# Fitting a nanobody to small nuclear ribonucleoprotein E

Small nuclear ribonucleoprotein E is one of the Sm proteins, which form a ring around the small RNAs of the spliceosome. The site of interest covers a helix and a neighboring strand, along with nearby loops. All structures and binding outcomes here come from computation, and none has been measured.

The target sequence: MASTKVQRIMTQPINLIFRFLQSKARIQIWLFEQKDLRIEGRITGFDEYMNLVLDEAEEVSIKKNTRKPLGRILLKGDNITLMMNTGK

The starting nanobody: QVQLVESGGGLVQAGDSLTLSCAASGRTSSITAVGWFRQHPGKEREFVASIEFSSGSTYYADSVKGRFTISRDDVKNMVYLQMNSLKPEDTAVYYCAAITSYLKGGREKLRAYWGQGTQVTVSS

Modelled complex:
Amino acid sequence: MASTKVQRIMTQPINLIFRFLQSKARIQIWLFEQKDLRIEGRITGFDEYMNLVLDEAEEVSIKKNTRKPLGRILLKGDNITLMMNTGK
Amino acid sequence: QVQLVESGGGLVQAGDSLTLSCAASGRTSSITAVGWFRQHPGKEREFVASIEFSSGSTYYADSVKGRFTISRDDVKNMVYLQMNSLKPEDTAVYYCAAITSYLKGGREKLRAYWGQGTQVTVSS
Repeated sequence: MASTKVQRIMTQPINLIFRFLQSKARIQIWLFEQKDLRIEGRITGFDEYMNLVLDEAEEVSIKKNTRKPLGRILLKGDNITLMMNTGK
Repeated sequence: QVQLVESGGGLVQAGDSLTLSCAASGRTSSITAVGWFRQHPGKEREFVASIEFSSGSTYYADSVKGRFTISRDDVKNMVYLQMNSLKPEDTAVYYCAAITSYLKGGREKLRAYWGQGTQVTVSS
């Protein structure tokens, strides 16, 4: 009998998502293959594909040091590389 | 694939208690966490409580801390939301969401499955 011994590499992003949902923290999100633009906002929910609903969202340009209000958006989870609490 | 059925909702008076149940079936071994959400009339779904299975970590929205308790029975594939000291503002449809993991291209991805919801109405 042959069995697969490959262990899944578990990230634990769901605890982080739930923590941000609980705290309503304003977070900054870094995007896959995007060095300039970041998204800030508060996570309020997610869909069945773990795309995140962000409220009070802003598009932040690091190079231009500018912000563009986006309101409520759905951010595709596959585009997210990092999420951090802004402290605000 | 996972299927979820919520139950235990109903009409109660302020101060009463209810226990909601989230029954999971299908490929339940892939479930890593369960969250409860609620949707007030005319509003968006909001987070209520969650439990992560491997660690036992729980989180509660500030509005329900001290009144609601999430718990799990992994033998029965059940997650419960004990709701005490209910208030009229707790009136909502309550949904459970099961978070599953799977591999795609060698990377672990998450998927959520949602139940149909159960109505909780708290009269004053």

Residues are numbered sequentially along each chain, without an antibody numbering scheme. The target's helix presents Ile14, Asn15, Phe18, Arg19, Leu21 and Gln22, while the strand and adjoining turn present Phe46, Asp47, Glu48, Tyr49 and Met50. The nanobody meets them with its framework and its three binding loops, CDR1 to CDR3. Each candidate is made from the best design so far, called the baseline, and compared with it.

## CDR2 and CDR3, along the helix and turn

What is the predicted effect on binding of aspartate in place of the binder's Ser55, together with alanine in place of Ser101? Strongly negative. Ser55, in CDR2, only grazes the target's Asn15, and Ser101, in CDR3, has no lasting contact, yet the candidate finds no convincing binding position. The contacts don't explain this, and neither replacement can be blamed individually.

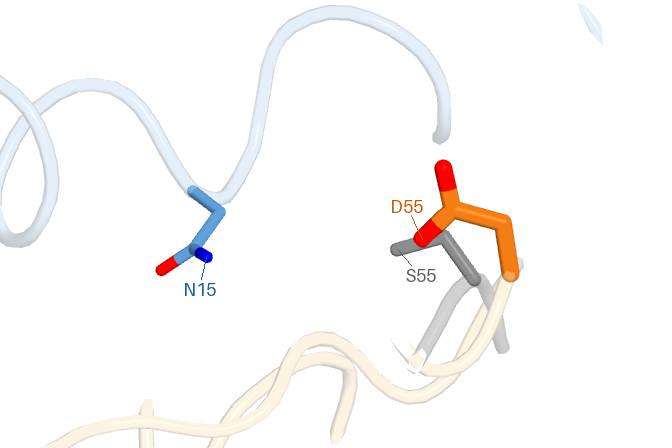
Aspartate in place of Ser55 near the target's Asn15, with the old side chain gray, the new one orange and target residues blue. The close-ups each come from a single predicted structure, whose polar contacts are dashed; the discussion ignores those that don't recur across predictions.

With lysine in place of the binder's Thr100, is the nanobody a stronger or weaker binder? Stronger, by prediction. Neither side chain keeps a steady contact with the target, so the benefit is presumably indirect, perhaps through the way CDR3 sits. Elsewhere, the binder's Glu108 begins to pack against the target's Thr11, while its Asp62 loses a hydrogen bond to the target's Gln22. Lys100 joins the baseline.

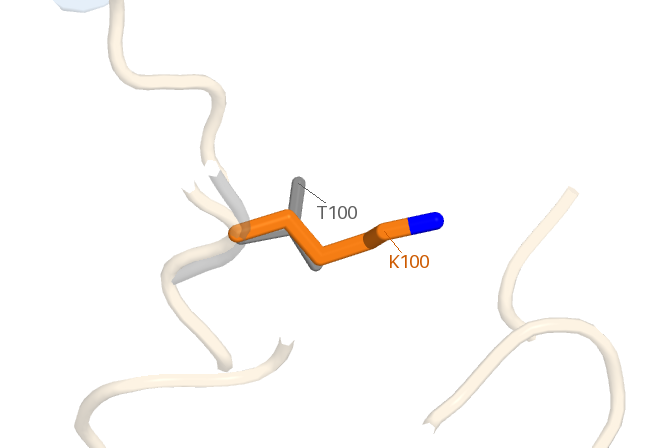
Lysine in place of Thr100, with no target residue close enough to draw.

Is tyrosine in place of the binder's Arg111 deleterious to binding? Yes, and the predicted damage is large. In the baseline, this CDR3 arginine forms a salt bridge with the target's Glu48 and lies against Tyr49. With tyrosine, no reliable complex emerges. A rigid ring may fit poorly where a flexible chain can bend along the turn, although this replacement changes charge and shape at once.

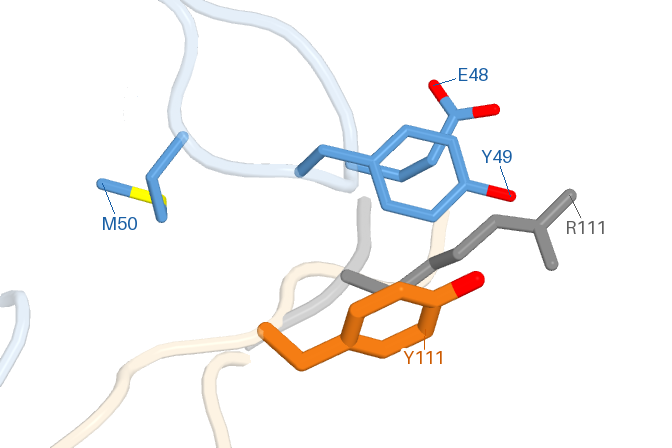
Tyrosine in place of Arg111, beside the target's Glu48, Tyr49 and Met50.

Does the nanobody lose affinity with arginine in place of its Ile99? Yes, a great deal in the prediction. Ile99, in CDR3, packs against the target's Ile14 and Phe46, and the arginine candidate has no dependable bound arrangement. A long, charged side chain probably suits neither the space nor the oily character of this patch.

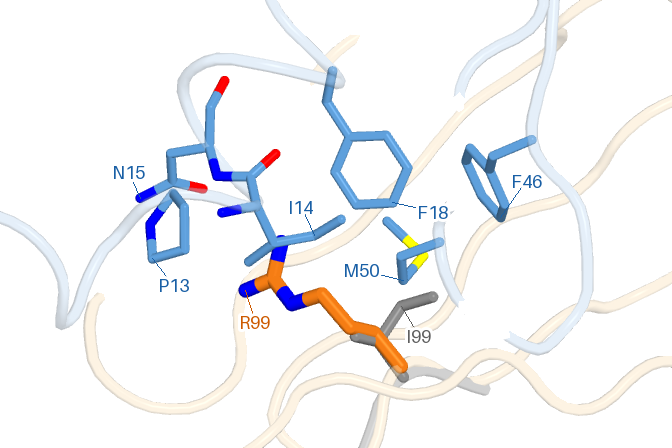
Arginine in place of Ile99, laid onto the earlier design's pose, with the target's Pro13, Ile14, Asn15, Phe18, Phe46 and Met50.

Briefly, what do serine in place of the binder's Tyr59 and tyrosine in place of Arg111 do to binding? They impair it severely in the model, leaving no settled position on the target. Tyr59, in CDR2, lies across the target's Phe18, Arg19 and Gln22, a surface that serine is too short to cover. But Tyr111 is disruptive on its own, so the cost of Ser59 remains unknown.

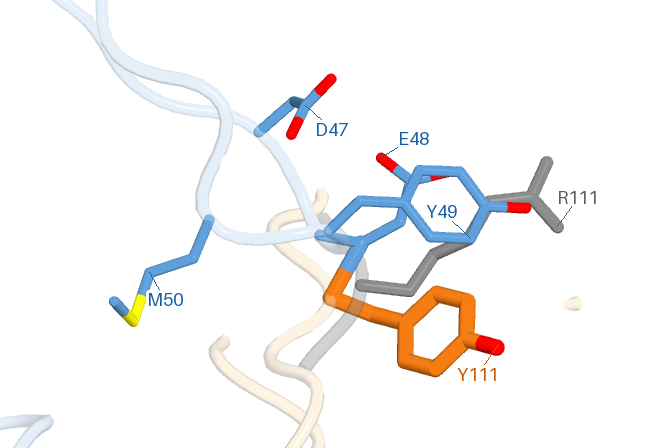
Tyrosine in place of Arg111 in the double replacement, near the target's Asp47, Glu48, Tyr49 and Met50.

## The face over the target's Ile14 and Phe18, and its CDR3 flank

True or false: with tyrosine in place of its Gly35, the nanobody no longer binds as well as the baseline. True, it is predicted to bind far less well. Gly35, in CDR1, just brushes the target's Phe18. Pairing aromatic rings can be favorable, but this candidate cannot be placed on the target with confidence, suggesting that the gap is much too small for a ring.

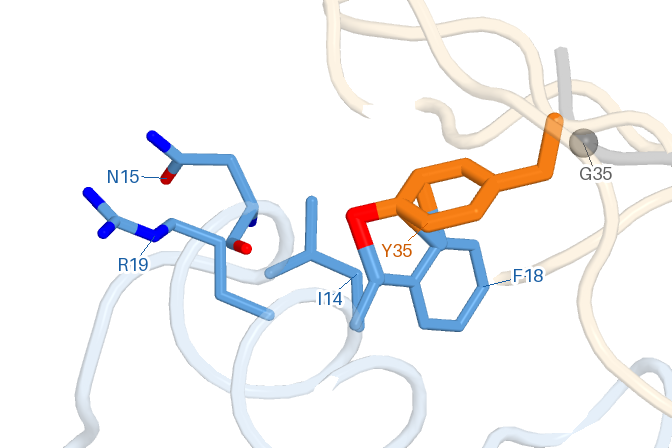
Tyrosine in place of Gly35, facing the target's Ile14, Asn15, Phe18 and Arg19.

How do leucine in place of the binder's Gly106 and valine in place of Arg111 affect predicted binding? Very negatively, with no credible complex. Gly106 has no regular target contact, though glycine can permit loop shapes that other residues resist. Valine cannot reproduce the arginine's salt bridge with the target's Glu48, and it adds a branch close to the backbone. Either CDR3 replacement could be responsible.

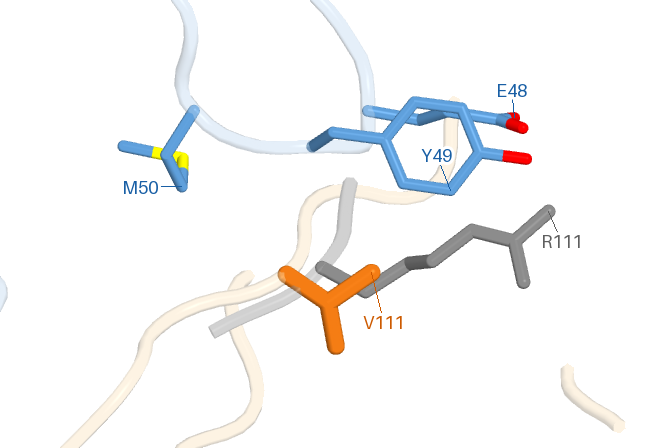
Valine in place of Arg111, next to the target's Glu48, Tyr49 and Met50.

Does leucine in place of the binder's Ile99 make a stronger or weaker binder? A much weaker one, as modelled. Isoleucine's packing on the target's Ile14 and Phe46 gives way to an uncertain placement of the whole nanobody. Leucine is the same size and similarly hydrophobic, but it branches one carbon farther from the backbone, so shape appears to matter here.

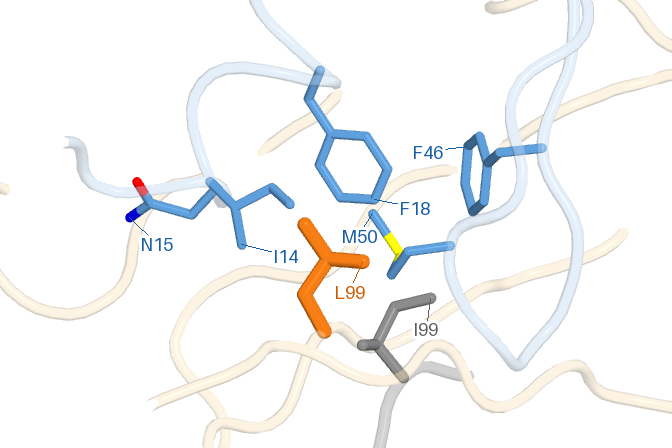
Leucine in place of Ile99, among the target's Ile14, Asn15, Phe18, Phe46 and Met50.

Is valine in place of the binder's Ala33 deleterious? Yes, the computed binding is far worse. This CDR1 alanine rests against both Ile14 and Phe18 of the target, and with valine no trustworthy binding position is found. The methyl group probably fills the available room already, so extra bulk would hold the surfaces apart.

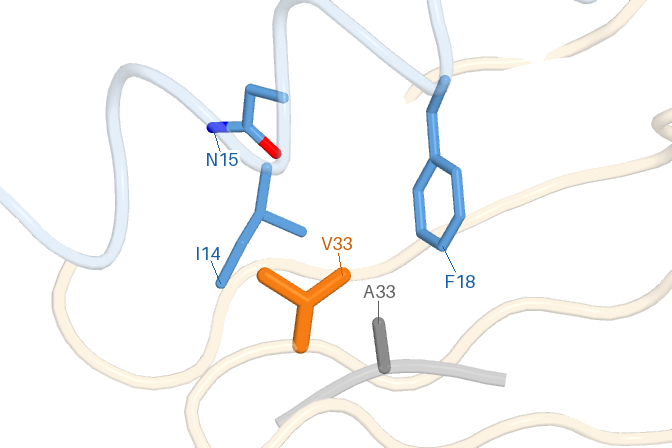
Valine in place of Ala33, against the target's Ile14, Asn15 and Phe18.

Is affinity lost with leucine in place of the binder's Ser50 and tryptophan in place of Gly106? Yes, the expected loss is large, and the complex becomes ill defined. Ser50, in CDR2, already packs against the target's Phe18, so leucine may crowd the ring. Tryptophan could instead distort CDR3, where Gly106 makes no persistent target contact. The two effects cannot be separated.

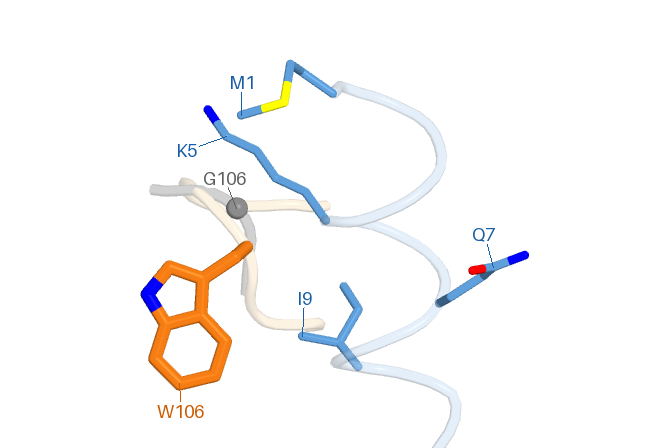
Tryptophan in place of Gly106, with the target's Met1, Lys5, Gln7 and Ile9.

In short, what do alanine in place of the binder's Gly35 and valine in place of Ile99 do for binding? They improve it in the prediction. Ala35 packs against the target's Phe18, which glycine scarcely reaches. Val99 keeps isoleucine's contact with the target's Ile14 but gives up Phe46.

The surroundings shift too. The binder's Phe37 trades the target's Leu21 for Gly45, its Phe47 comes off Phe18, and its Glu108 leaves Thr11. Alanine may fill a gap too small for tyrosine, while valine keeps the early branch that leucine lacks. Neither is tested alone, so the credit belongs to the pair, and both enter the baseline.

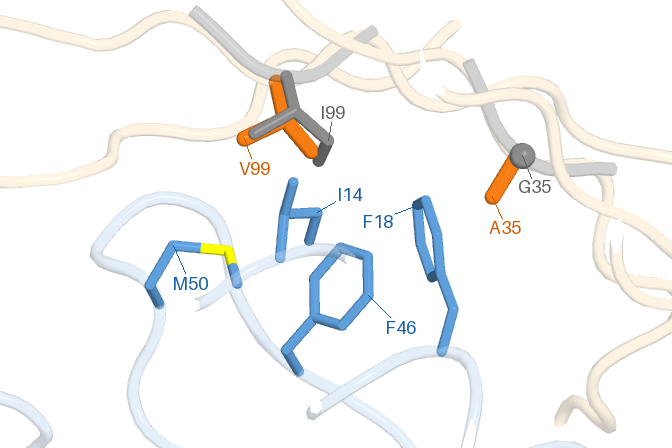
Valine in place of Ile99 and alanine in place of Gly35, with the target's Ile14, Phe18, Phe46 and Met50.

True or false: asparagine in place of the binder's Ala33 leaves it binding less well than the baseline. True, predicted binding is weaker. Asn33 keeps alanine's packing on the target's Ile14 and Phe18 and adds a hydrogen bond to Asn15. The binder's Glu52 also bonds to Asn15, and its Phe47 regains Phe18 as Tyr59 loses it. New hydrogen bonds do not guarantee a better interface: as with valine, the likely problem is a larger side chain in a tight spot.

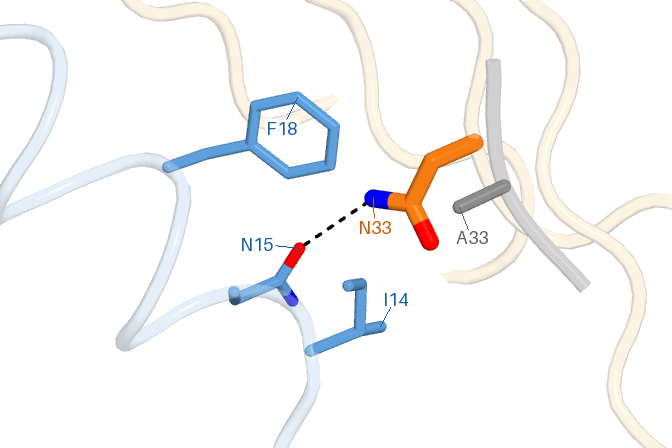
Asparagine in place of Ala33, beside the target's Ile14, Asn15 and Phe18.

What is the predicted effect of glycine in place of the binder's Ser50? Positive. Serine packs on the target's Phe18, whereas glycine hardly touches it. The backbone of the binder's Tyr60 gains a hydrogen bond to the target's Gln22, and its Glu52 stops packing on Asn15. Removing the side chain may let CDR2 settle more comfortably against the helix, which would also fit the poor result for the pair containing Leu50. Gly50 is carried forward.

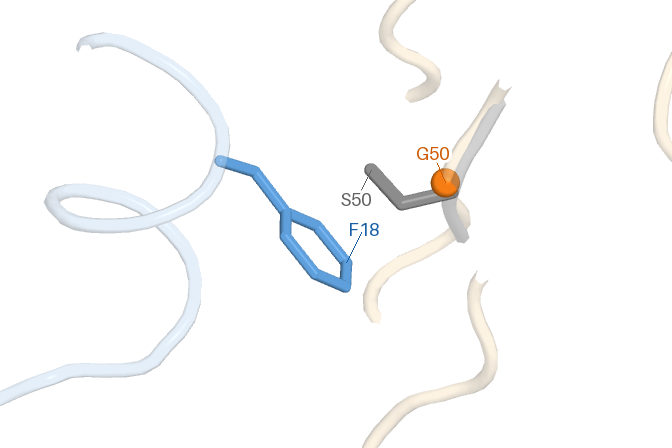
Glycine in place of Ser50, next to the target's Phe18.

## The rim, from the Glu48 turn to CDR1

Is the nanobody a stronger or weaker binder with serine in place of its Arg111? Neither, it is predicted to be about on par. In this baseline, arginine only skims the target's Glu48, Tyr49 and Met50, and serine likewise skims Glu48 and Met50. The positive charge therefore seems dispensable by now. Tyrosine's earlier result may reflect its bulk or the different baseline. Arg111 stays.

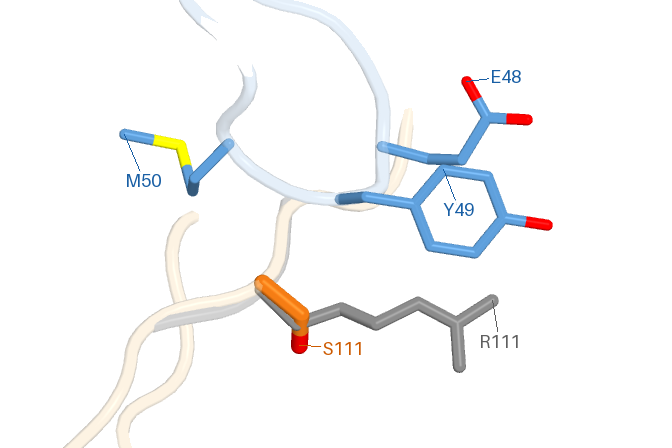
Serine in place of Arg111, near the target's Glu48, Tyr49 and Met50.

Are methionine in place of the binder's Thr32 and isoleucine in place of Val34 deleterious? No, together they are neutral in the model. Thr32 has only a faint contact with the target's Ile14, while the longer methionine packs on the target's Met10. Position 34 stays at the fringe of the target's Phe18 with either side chain. The new CDR1 contact brings no evident gain, and the baseline stands.

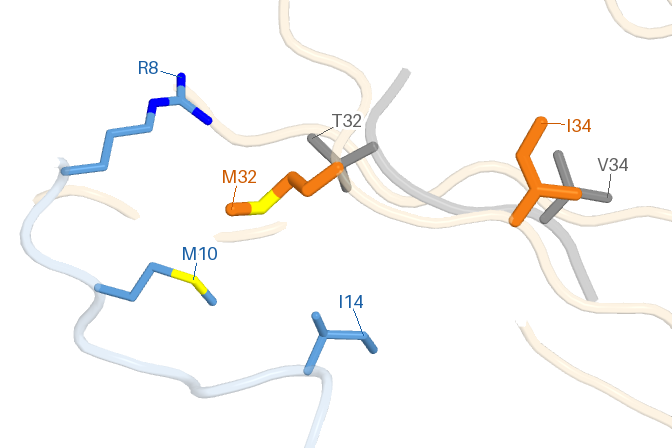
Methionine in place of Thr32 and isoleucine in place of Val34, with the target's Arg8, Met10 and Ile14.

Does serine in place of the binder's Ala112 cost affinity? No, predicted affinity is preserved. Both CDR3 residues pack on the target's Phe46 and make a backbone-to-backbone hydrogen bond with Glu48. Serine gives up the packing on Glu48 and adds a hydrogen bond to the backbone of Asp47, apparently an even trade. Ala112 is retained.

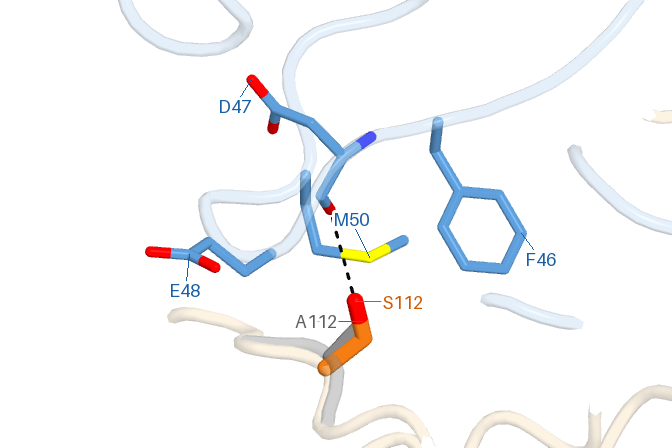
Serine in place of Ala112, alongside the target's Phe46, Asp47, Glu48 and Met50.

Briefly, what does leucine in place of the binder's Thr32 do to binding? It has essentially no predicted effect. Threonine's glancing contact with the target's Ile14 disappears, and leucine finds no consistent partner. Hydrophobic surface probably earns little at this peripheral position, and the baseline is unchanged.

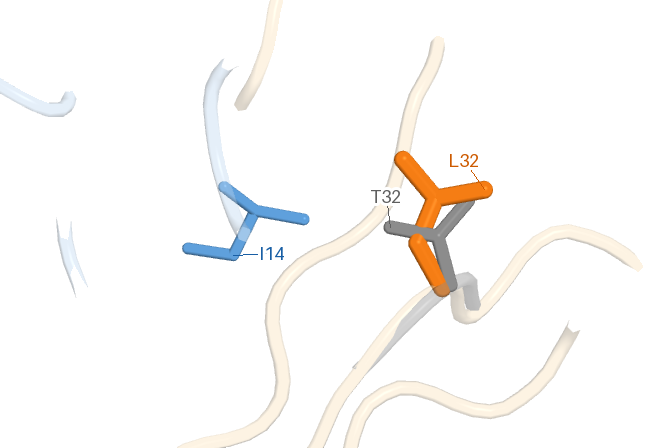
Leucine in place of Thr32, near the target's Ile14.

## The whole interface

The best design overall carries alanine in place of Gly35, glycine in place of Ser50, valine in place of Ile99 and lysine in place of Thr100. It is predicted to bind far better than the starting nanobody, with a confidently modelled interface.

Its sequence: QVQLVESGGGLVQAGDSLTLSCAASGRTSSITAVAWFRQHPGKEREFVAGIEFSSGSTYYADSVKGRFTISRDDVKNMVYLQMNSLKPEDTAVYYCAAVKSYLKGGREKLRAYWGQGTQVTVSS

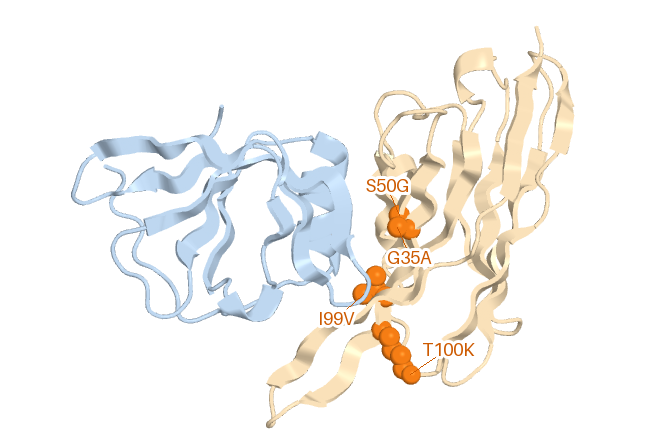
The final complex, with the target pale blue, the binder pale orange and side chains that differ from the start as orange spheres.

The predictions favor a close fit of small side chains over the target's Ile14 and Phe18: alanine at binder position 33, glycine at 50, and alanine at 35 paired with valine at 99. Lysine is favored at 100, though its contacts do not show why.

Larger binder residues surround this center in the model. Tyr59 and Phe47 cover the helix, with the Tyr60 backbone bonded to the target's Gln22. Phe37 and Trp114 pack on the target's Phe46, Leu110 meets Met50, and a small residue at 112, alanine or serine, pairs its backbone with Glu48. The binder's Glu44 and Lys109 form salt bridges with the target's Arg72 and Asp78, respectively. Most of these outer contacts are never tested by replacement.

Binder position 32 tolerates some variety, and 111 accepts serine in the final design. The predictions argue against anything larger than alanine at 33, a ring like tyrosine's at 35 or 111, and arginine or leucine at 99. Above all, they favor leaving room for the target's Ile14 and Phe18, even at the price of an extra contact.